The starting design is a 70-residue minibinder that finds no well-defined position on its target, a STAS/SEC14 domain-containing protein from Flavobacteriaceae.

Target sequence: MNLPTNSPNKNIALPFVTLSFYNNYFIGIFKEGELVTIEKSNLISSYALDFFKDKPFVYISNRVNSYAVNPEIYPDMLGISNLAGFAVVSKNAMALKNAKFEKMFFKKPFETFNTIDEAIVWTDTLIKEHISNKAI

Starting binder: QPKFSLKPIIAAYAYIQYQQQGKKDPDLIKEVFSDLSPDELKDLLKWVEKVLDDFVDDDDDDDDEFLLLQ

Co-folded model of the target and the binder:
Amino acid sequence: MNLPTNSPNKNIALPFVTLSFYNNYFIGIFKEGELVTIEKSNLISSYALDFFKDKPFVYISNRVNSYAVNPEIYPDMLGISNLAGFAVVSKNAMALKNAKFEKMFFKKPFETFNTIDEAIVWTDTLIKEHISNKAI
Amino acid sequence: QPKFSLKPIIAAYAYIQYQQQGKKDPDLIKEVFSDLSPDELKDLLKWVEKVLDDFVDDDDDDDDEFLLLQ
């Protein structure tokens, strides 16, 4: 099990989301009642690109709060070549149902999980596959 | 052809998510909905709600709704 045993390498607290960065993934927790707009998604992406540079990474959306997602954020993210995948974590059935609908807008690996630990395991698999596909 | 174009679908999904939270429509959604007749809006919202329900009920093996977003 490739679980992190320490605190994240970097934390960023924005007015609408908290971001926690690890070696090959980062976790976002949006605040209750937010709307995830293209502008908010682009800002988050700028922090991710600054942290990861050219390293492959996965985003983990930890949906502990209720909020709305504008699915137009997903096509824009496809332009991030080292974004290997998108994970949604929730124990709420409505949030998981919503994520399955959103999956249709994201043409890279997109999966739902009940726990962060499952998402982190998936990240390891996906990063290895992404590196193999980009390898010479 | 898809039953609805992408922008109305996105707006309807945002609206449905706000209803799930017990909130009123955000201003962003109003701009997209203003281009639709009342009947078109009603049909769009019904369609998006049905697609959401079908994903939960069908475990992603029904390809008709999926193909509309390809």

All structures and effects on binding described here are computed predictions, not laboratory measurements. Replacements are always in the binder, and each trial is compared with the current lead.

The first trial, isoleucine 10 to serine in helix 1, is predicted to boost binding. The binder now settles into place, with Ser10 hydrogen-bonding to target Asn70 and the backbone of Glu72 while resting against Pro71. A small polar side chain seems to suit this spot, and the variant becomes the current lead.

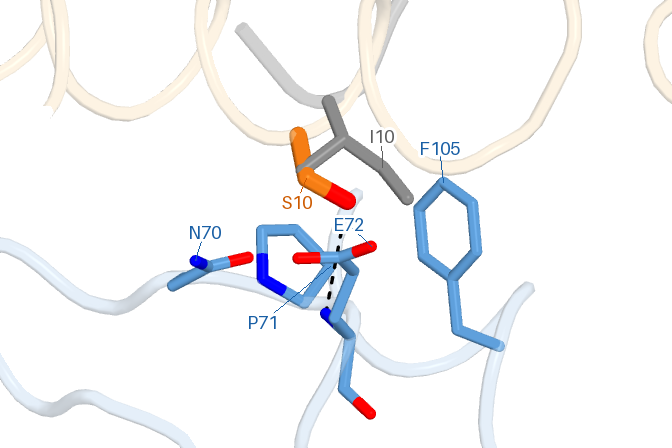
Isoleucine 10 to serine, with the old side chain gray, the new one orange, and target Asn70, Pro71 and Glu72 blue. Dashes in these pictures mark polar contacts in a single prediction; the description keeps to bonds found in a majority of the models.

Changing leucine 6 to proline, proline 26 to valine and leucine 28 to arginine is computed to be strongly unfavorable. In the lead, Leu6 lies against target Glu72, Pro75 and Phe105, Pro26 meets target Leu35, and Leu28 grazes the surface. The variant has no reliable placement. Proline may disturb helix 1, but its effect is not isolated.

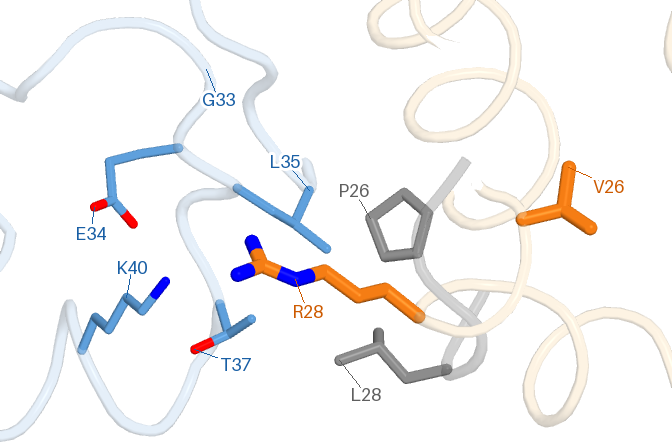
Leucine 28 to arginine and proline 26 to valine, overlaid on the earlier pose near target Leu35 and Thr37.

Together, lysine 7 to tyrosine, glutamine 20 to histidine and aspartate 53 to glutamine are predicted to diminish binding sharply. Docking becomes uncertain. Lys7 only brushes target Glu72 and Asp53 has no steady partner, so suspicion falls on losing Gln20, which touches target Met94 and hydrogen-bonds to Asn98.

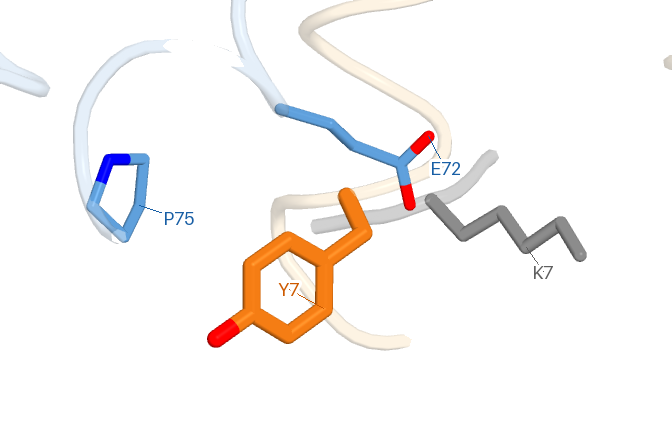
Lysine 7 to tyrosine, overlaid on the earlier pose beside target Glu72 and Pro75.

Serine 10 to lysine is computed to be highly unfavorable. The defined pose disappears, along with serine's hydrogen bonds to target Asn70 and Glu72. Lysine might seem a good partner for that glutamate, but since isoleucine also does poorly, the site probably has little room.

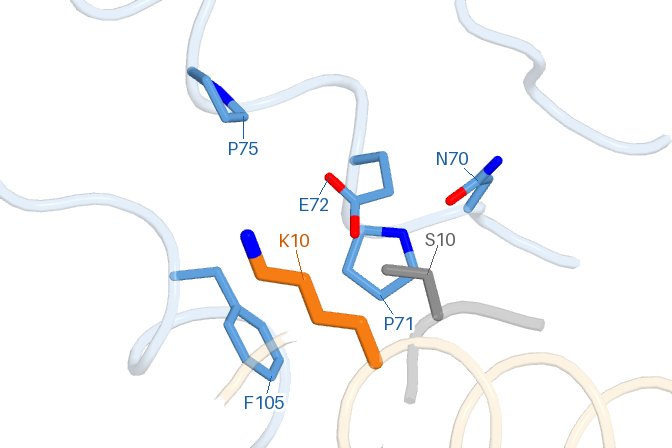
Serine 10 to lysine, with target Asn70, Pro71 and Glu72.

Pairing tyrosine 13 to threonine with leucine 69 to tryptophan is predicted to diminish binding greatly. Tyr13 sits among target Pro71, Asn98, Phe101 and Glu102, whereas Leu69 just reaches target Met104. Removing the well-surrounded ring is the likelier reason the binder loses its position.

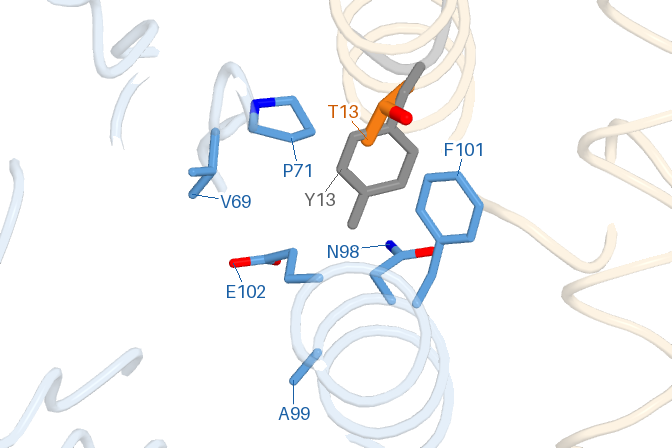
Tyrosine 13 to threonine, with target Pro71, Asn98, Phe101 and Glu102.

Leucine 28 to phenylalanine, in helix 2, is computed to be roughly neutral. The ring rests more fully on target Leu35, and binder Val51 gains contact with target Met104, but binder Tyr18 loses its hydrogen bonds to the target backbone from Gly33 to Leu35. These changes may cancel, and the replacement is not kept.

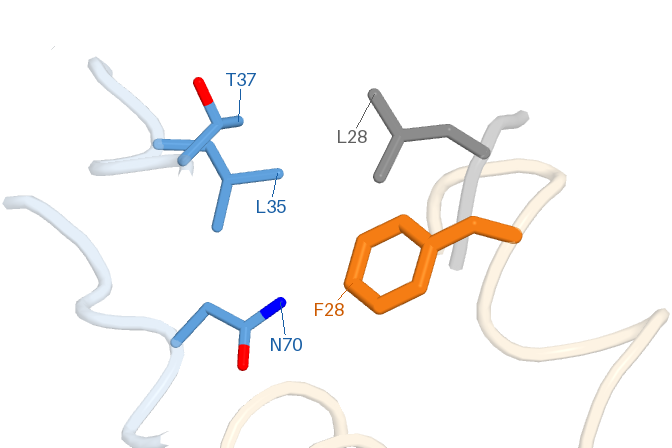
Leucine 28 to phenylalanine, near target Leu35, Thr37 and Asn70.

In helix 3, leucine 52 to lysine is predicted to diminish binding. Leucine leans on target Phe101, and with lysine the binder no longer docks convincingly. A charged end is presumably a poor match for that hydrophobic surface.

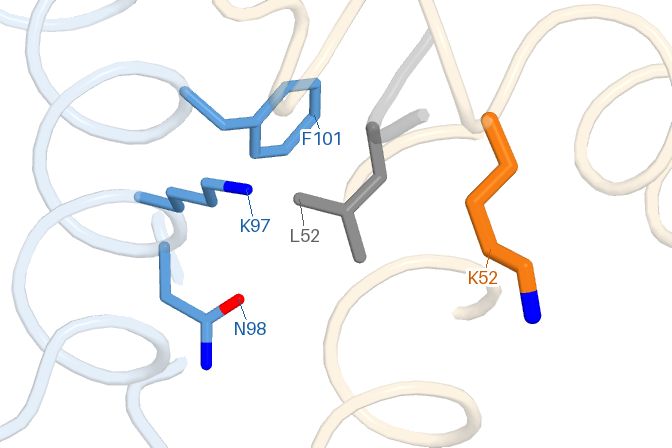
Leucine 52 to lysine, with target Lys97, Asn98 and Phe101.

The combination of lysine 7 to arginine, tyrosine 13 to phenylalanine, tyrosine 18 to histidine and leucine 52 to glutamate is computed to be very unfavorable. No dependable pose remains. Placing a charge by target Phe101 again is a plausible cause, as is disturbing Tyr18's hold on the target's Gly33 to Leu35 loop.

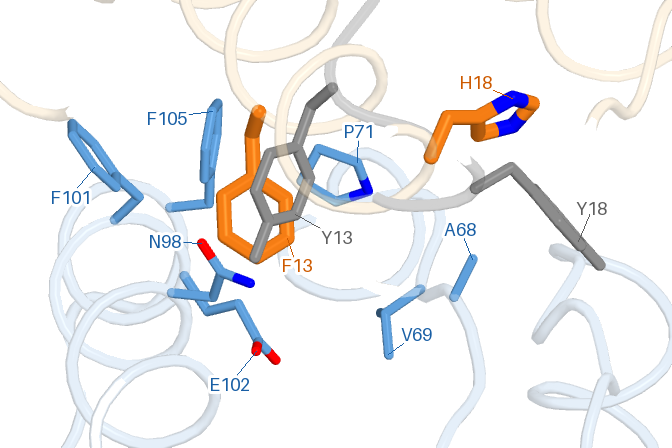
Tyrosine 13 to phenylalanine and tyrosine 18 to histidine, with target Ala68, Pro71 and Phe101.

Alone, tyrosine 13 to phenylalanine is predicted to boost binding, and it is carried forward. The hydrogen bonds to target Glu102 and the Asn98 backbone go, yet the ring still contacts both residues, along with Pro71 and Phe101. Binder Ile9 and Val51 also pick up target Phe101 and Met104, respectively. The site apparently values the ring over the hydroxyl, whose bonds may not repay the cost of shedding water.

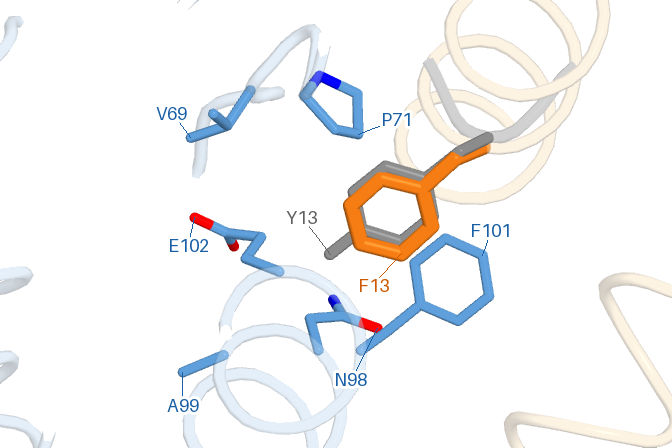
Tyrosine 13 to phenylalanine, among target Pro71, Asn98, Phe101 and Glu102.

Valine 48 to leucine is computed to be unfavorable. Either side chain reaches target Phe101, but binder Val51 now loses target Met104, and binder Tyr18 its bond to target Gly33. The extra length may nudge the helices out of position.

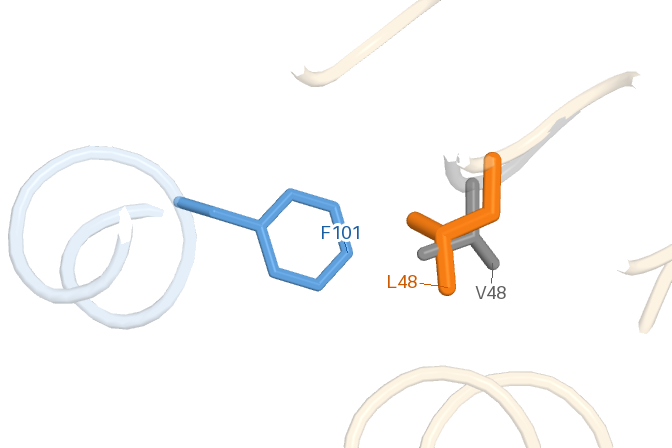
Valine 48 to leucine, beside target Phe101.

A trial combining lysine 7 to arginine, phenylalanine 55 to valine, valine 56 to glutamate and glutamine 70 to tyrosine is computed to be favorable. Arg7 still only skims target Glu72. Where Phe55 lay on target Lys97 and Lys100, Val55 meets Lys100, Phe101 and Met104. Previously unengaged positions join in: Glu56 forms a salt bridge with target Lys97, and Tyr70 lies against target Phe105. Charge pairing and aromatic packing could both help, though no replacement can be credited alone. All enter the current lead.

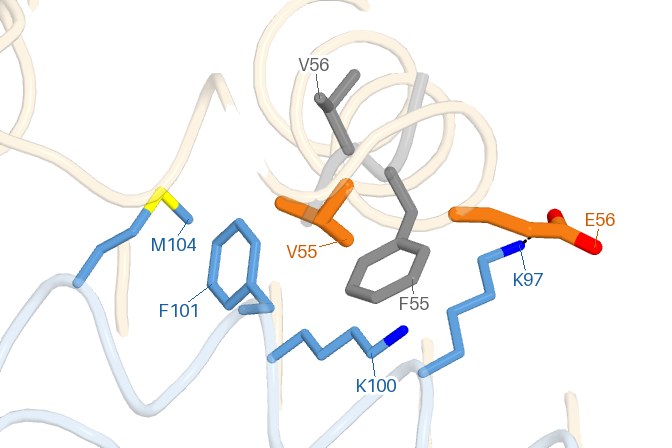
Phenylalanine 55 to valine and valine 56 to glutamate, with target Lys97, Lys100, Phe101 and Met104.

Isoleucine 9 to valine with alanine 14 to isoleucine is predicted to boost binding, and both are kept. Val9 retains the contact with target Phe105. Ala14 scarcely reached the target, while Ile14 sits against its Leu35 and Asn70. Filling that space is an appealing explanation, although neighboring contacts shift too, with binder Lys23 taking over from Tyr18 at the target's Gly33 backbone.

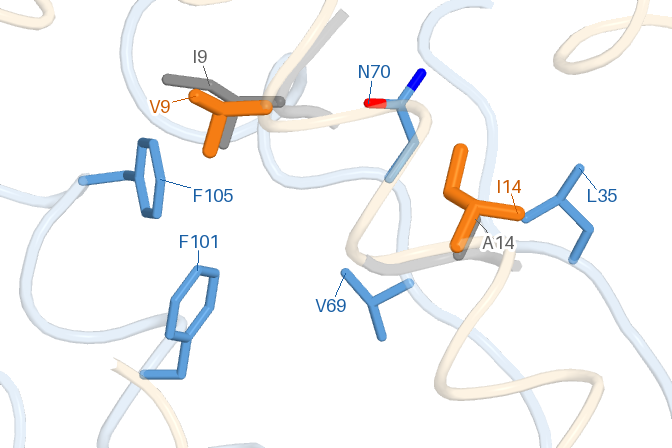
Alanine 14 to isoleucine and isoleucine 9 to valine, with target Leu35, Asn70 and Phe105.

Changing phenylalanine 13 to leucine, leucine 28 to isoleucine, glutamate 56 to asparagine and aspartate 60 to serine is computed to be unfavorable. Leu13 keeps target Pro71 and Phe101 but loses Asn98 and Glu102, and neutral Asn56 cannot form the salt bridge to target Lys97. These losses probably outweigh Ile28's new contact with target Leu35. Position 60 stays out of the interface.

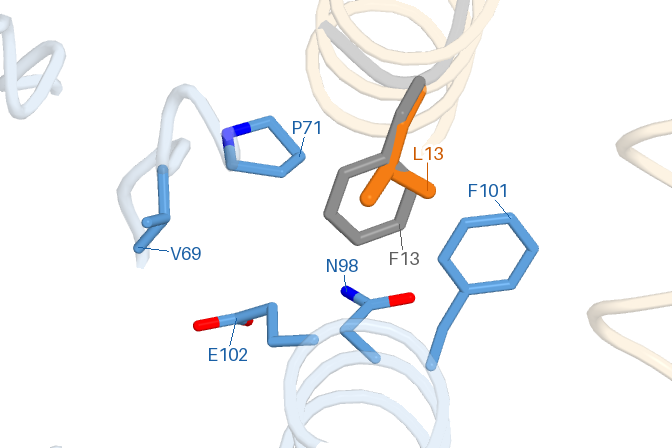
Phenylalanine 13 to leucine, with target Pro71, Asn98, Phe101 and Glu102.

Lysine 23 to arginine, leucine 28 to serine and leucine 52 to methionine are jointly predicted to boost binding, giving a new lead. Arg23 keeps the backbone bond to target Gly33 and adds packing there, Ser28 has no steady contact, and Met52 covers target Lys97 and Phe101 as leucine did. Binder Gln21 also gains a hydrogen bond to the backbone of target Tyr67. The benefit may come from a better grip on these loops, but the contributions cannot be separated.

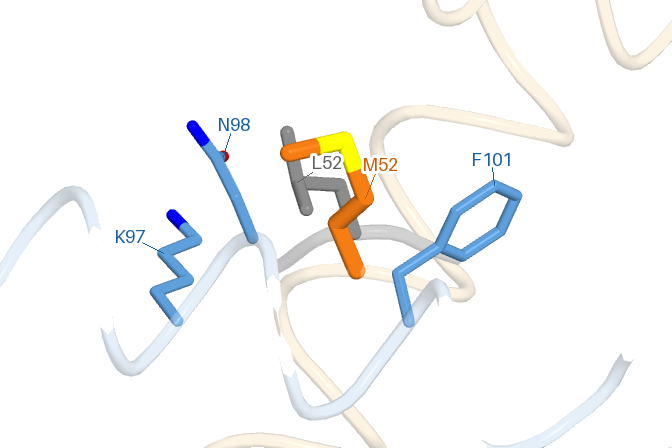
Leucine 52 to methionine, with target Lys97, Asn98 and Phe101.

Phenylalanine 13 to threonine is predicted to diminish binding severely. Like leucine, threonine touches target Pro71 and Phe101 but misses Asn98 and Glu102, and binder Val48 also comes away from target Phe101. This single replacement supports the idea that an aromatic ring is needed to span the site.

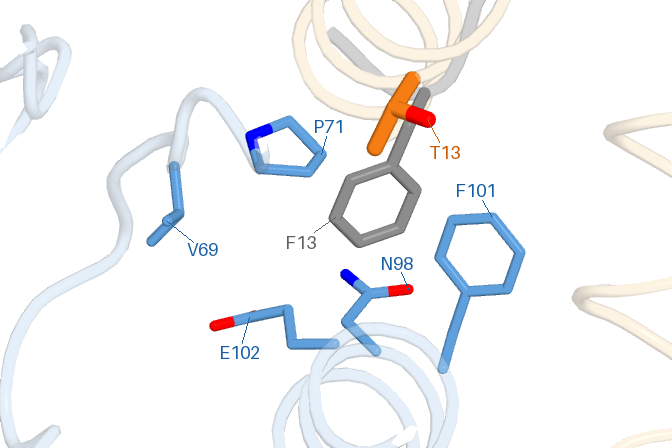
Phenylalanine 13 to threonine, with target Pro71, Asn98, Phe101 and Glu102.

Taken together, arginine 7 to isoleucine, isoleucine 14 to leucine, tyrosine 18 to phenylalanine and methionine 52 to tyrosine are computed to be strongly unfavorable. In the current lead, Arg7 now makes a salt bridge with target Glu72, while the others pack against target Leu35, Asn70, Ala68, Lys97 and Phe101. The variant has no settled position, perhaps through lost charge pairing or altered side-chain shapes.

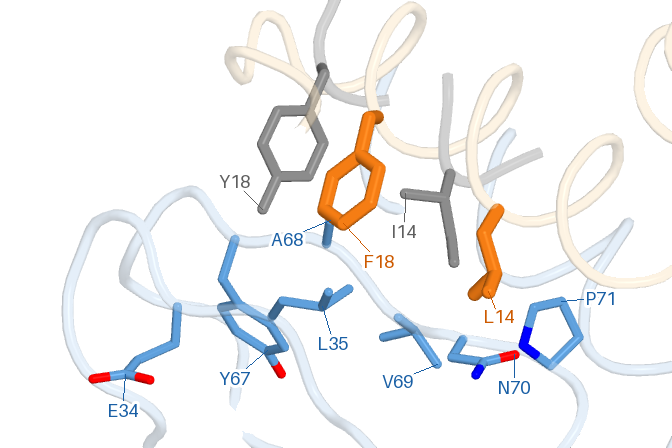
Isoleucine 14 to leucine and tyrosine 18 to phenylalanine, overlaid on the earlier pose near target Leu35, Ala68 and Asn70.

The best design overall is the lead that acquired Arg23, Ser28 and Met52. It has a confidently modelled interface and is predicted to bind far better than the start.

Final binder: QPKFSLRPVSAAFIYIQYQQQGRKDPDSIKEVFSDLSPDELKDLLKWVEKVMDDVEDDDDDDDDEFLLLY

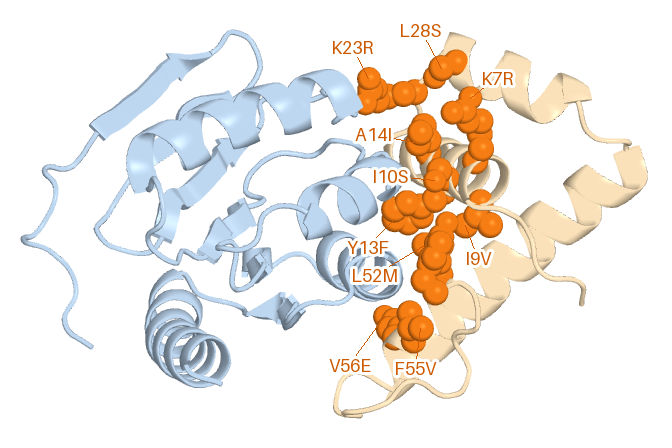
The final complex, with the target pale blue, the binder pale orange and side chains that differ from the start as orange spheres.

Against this target, the predictions favor a helix 1 with a small polar serine at position 10, beside target Pro71 and Glu72, and phenylalanine at 13, reaching from target Pro71 to Asn98, Phe101 and Glu102. In helix 3 they favor moderately sized hydrophobic residues around target Phe101: valine at 48, and leucine or methionine at 52.

With less certainty, because they arrive in groups, they also favor binder Ile14 against target Leu35, Val55 against target Phe101, Tyr70 against target Phe105 and Arg23 at the target's Gly33 backbone, with binder Arg7 and Glu56 complementing the charges of target Glu72 and Lys97. Binder Leu6 and Gln20 look worth preserving, while position 28 appears tolerant. The predictions argue against bulk at 10, loss of the ring at 13, a longer side chain at 48 and a charge at 52.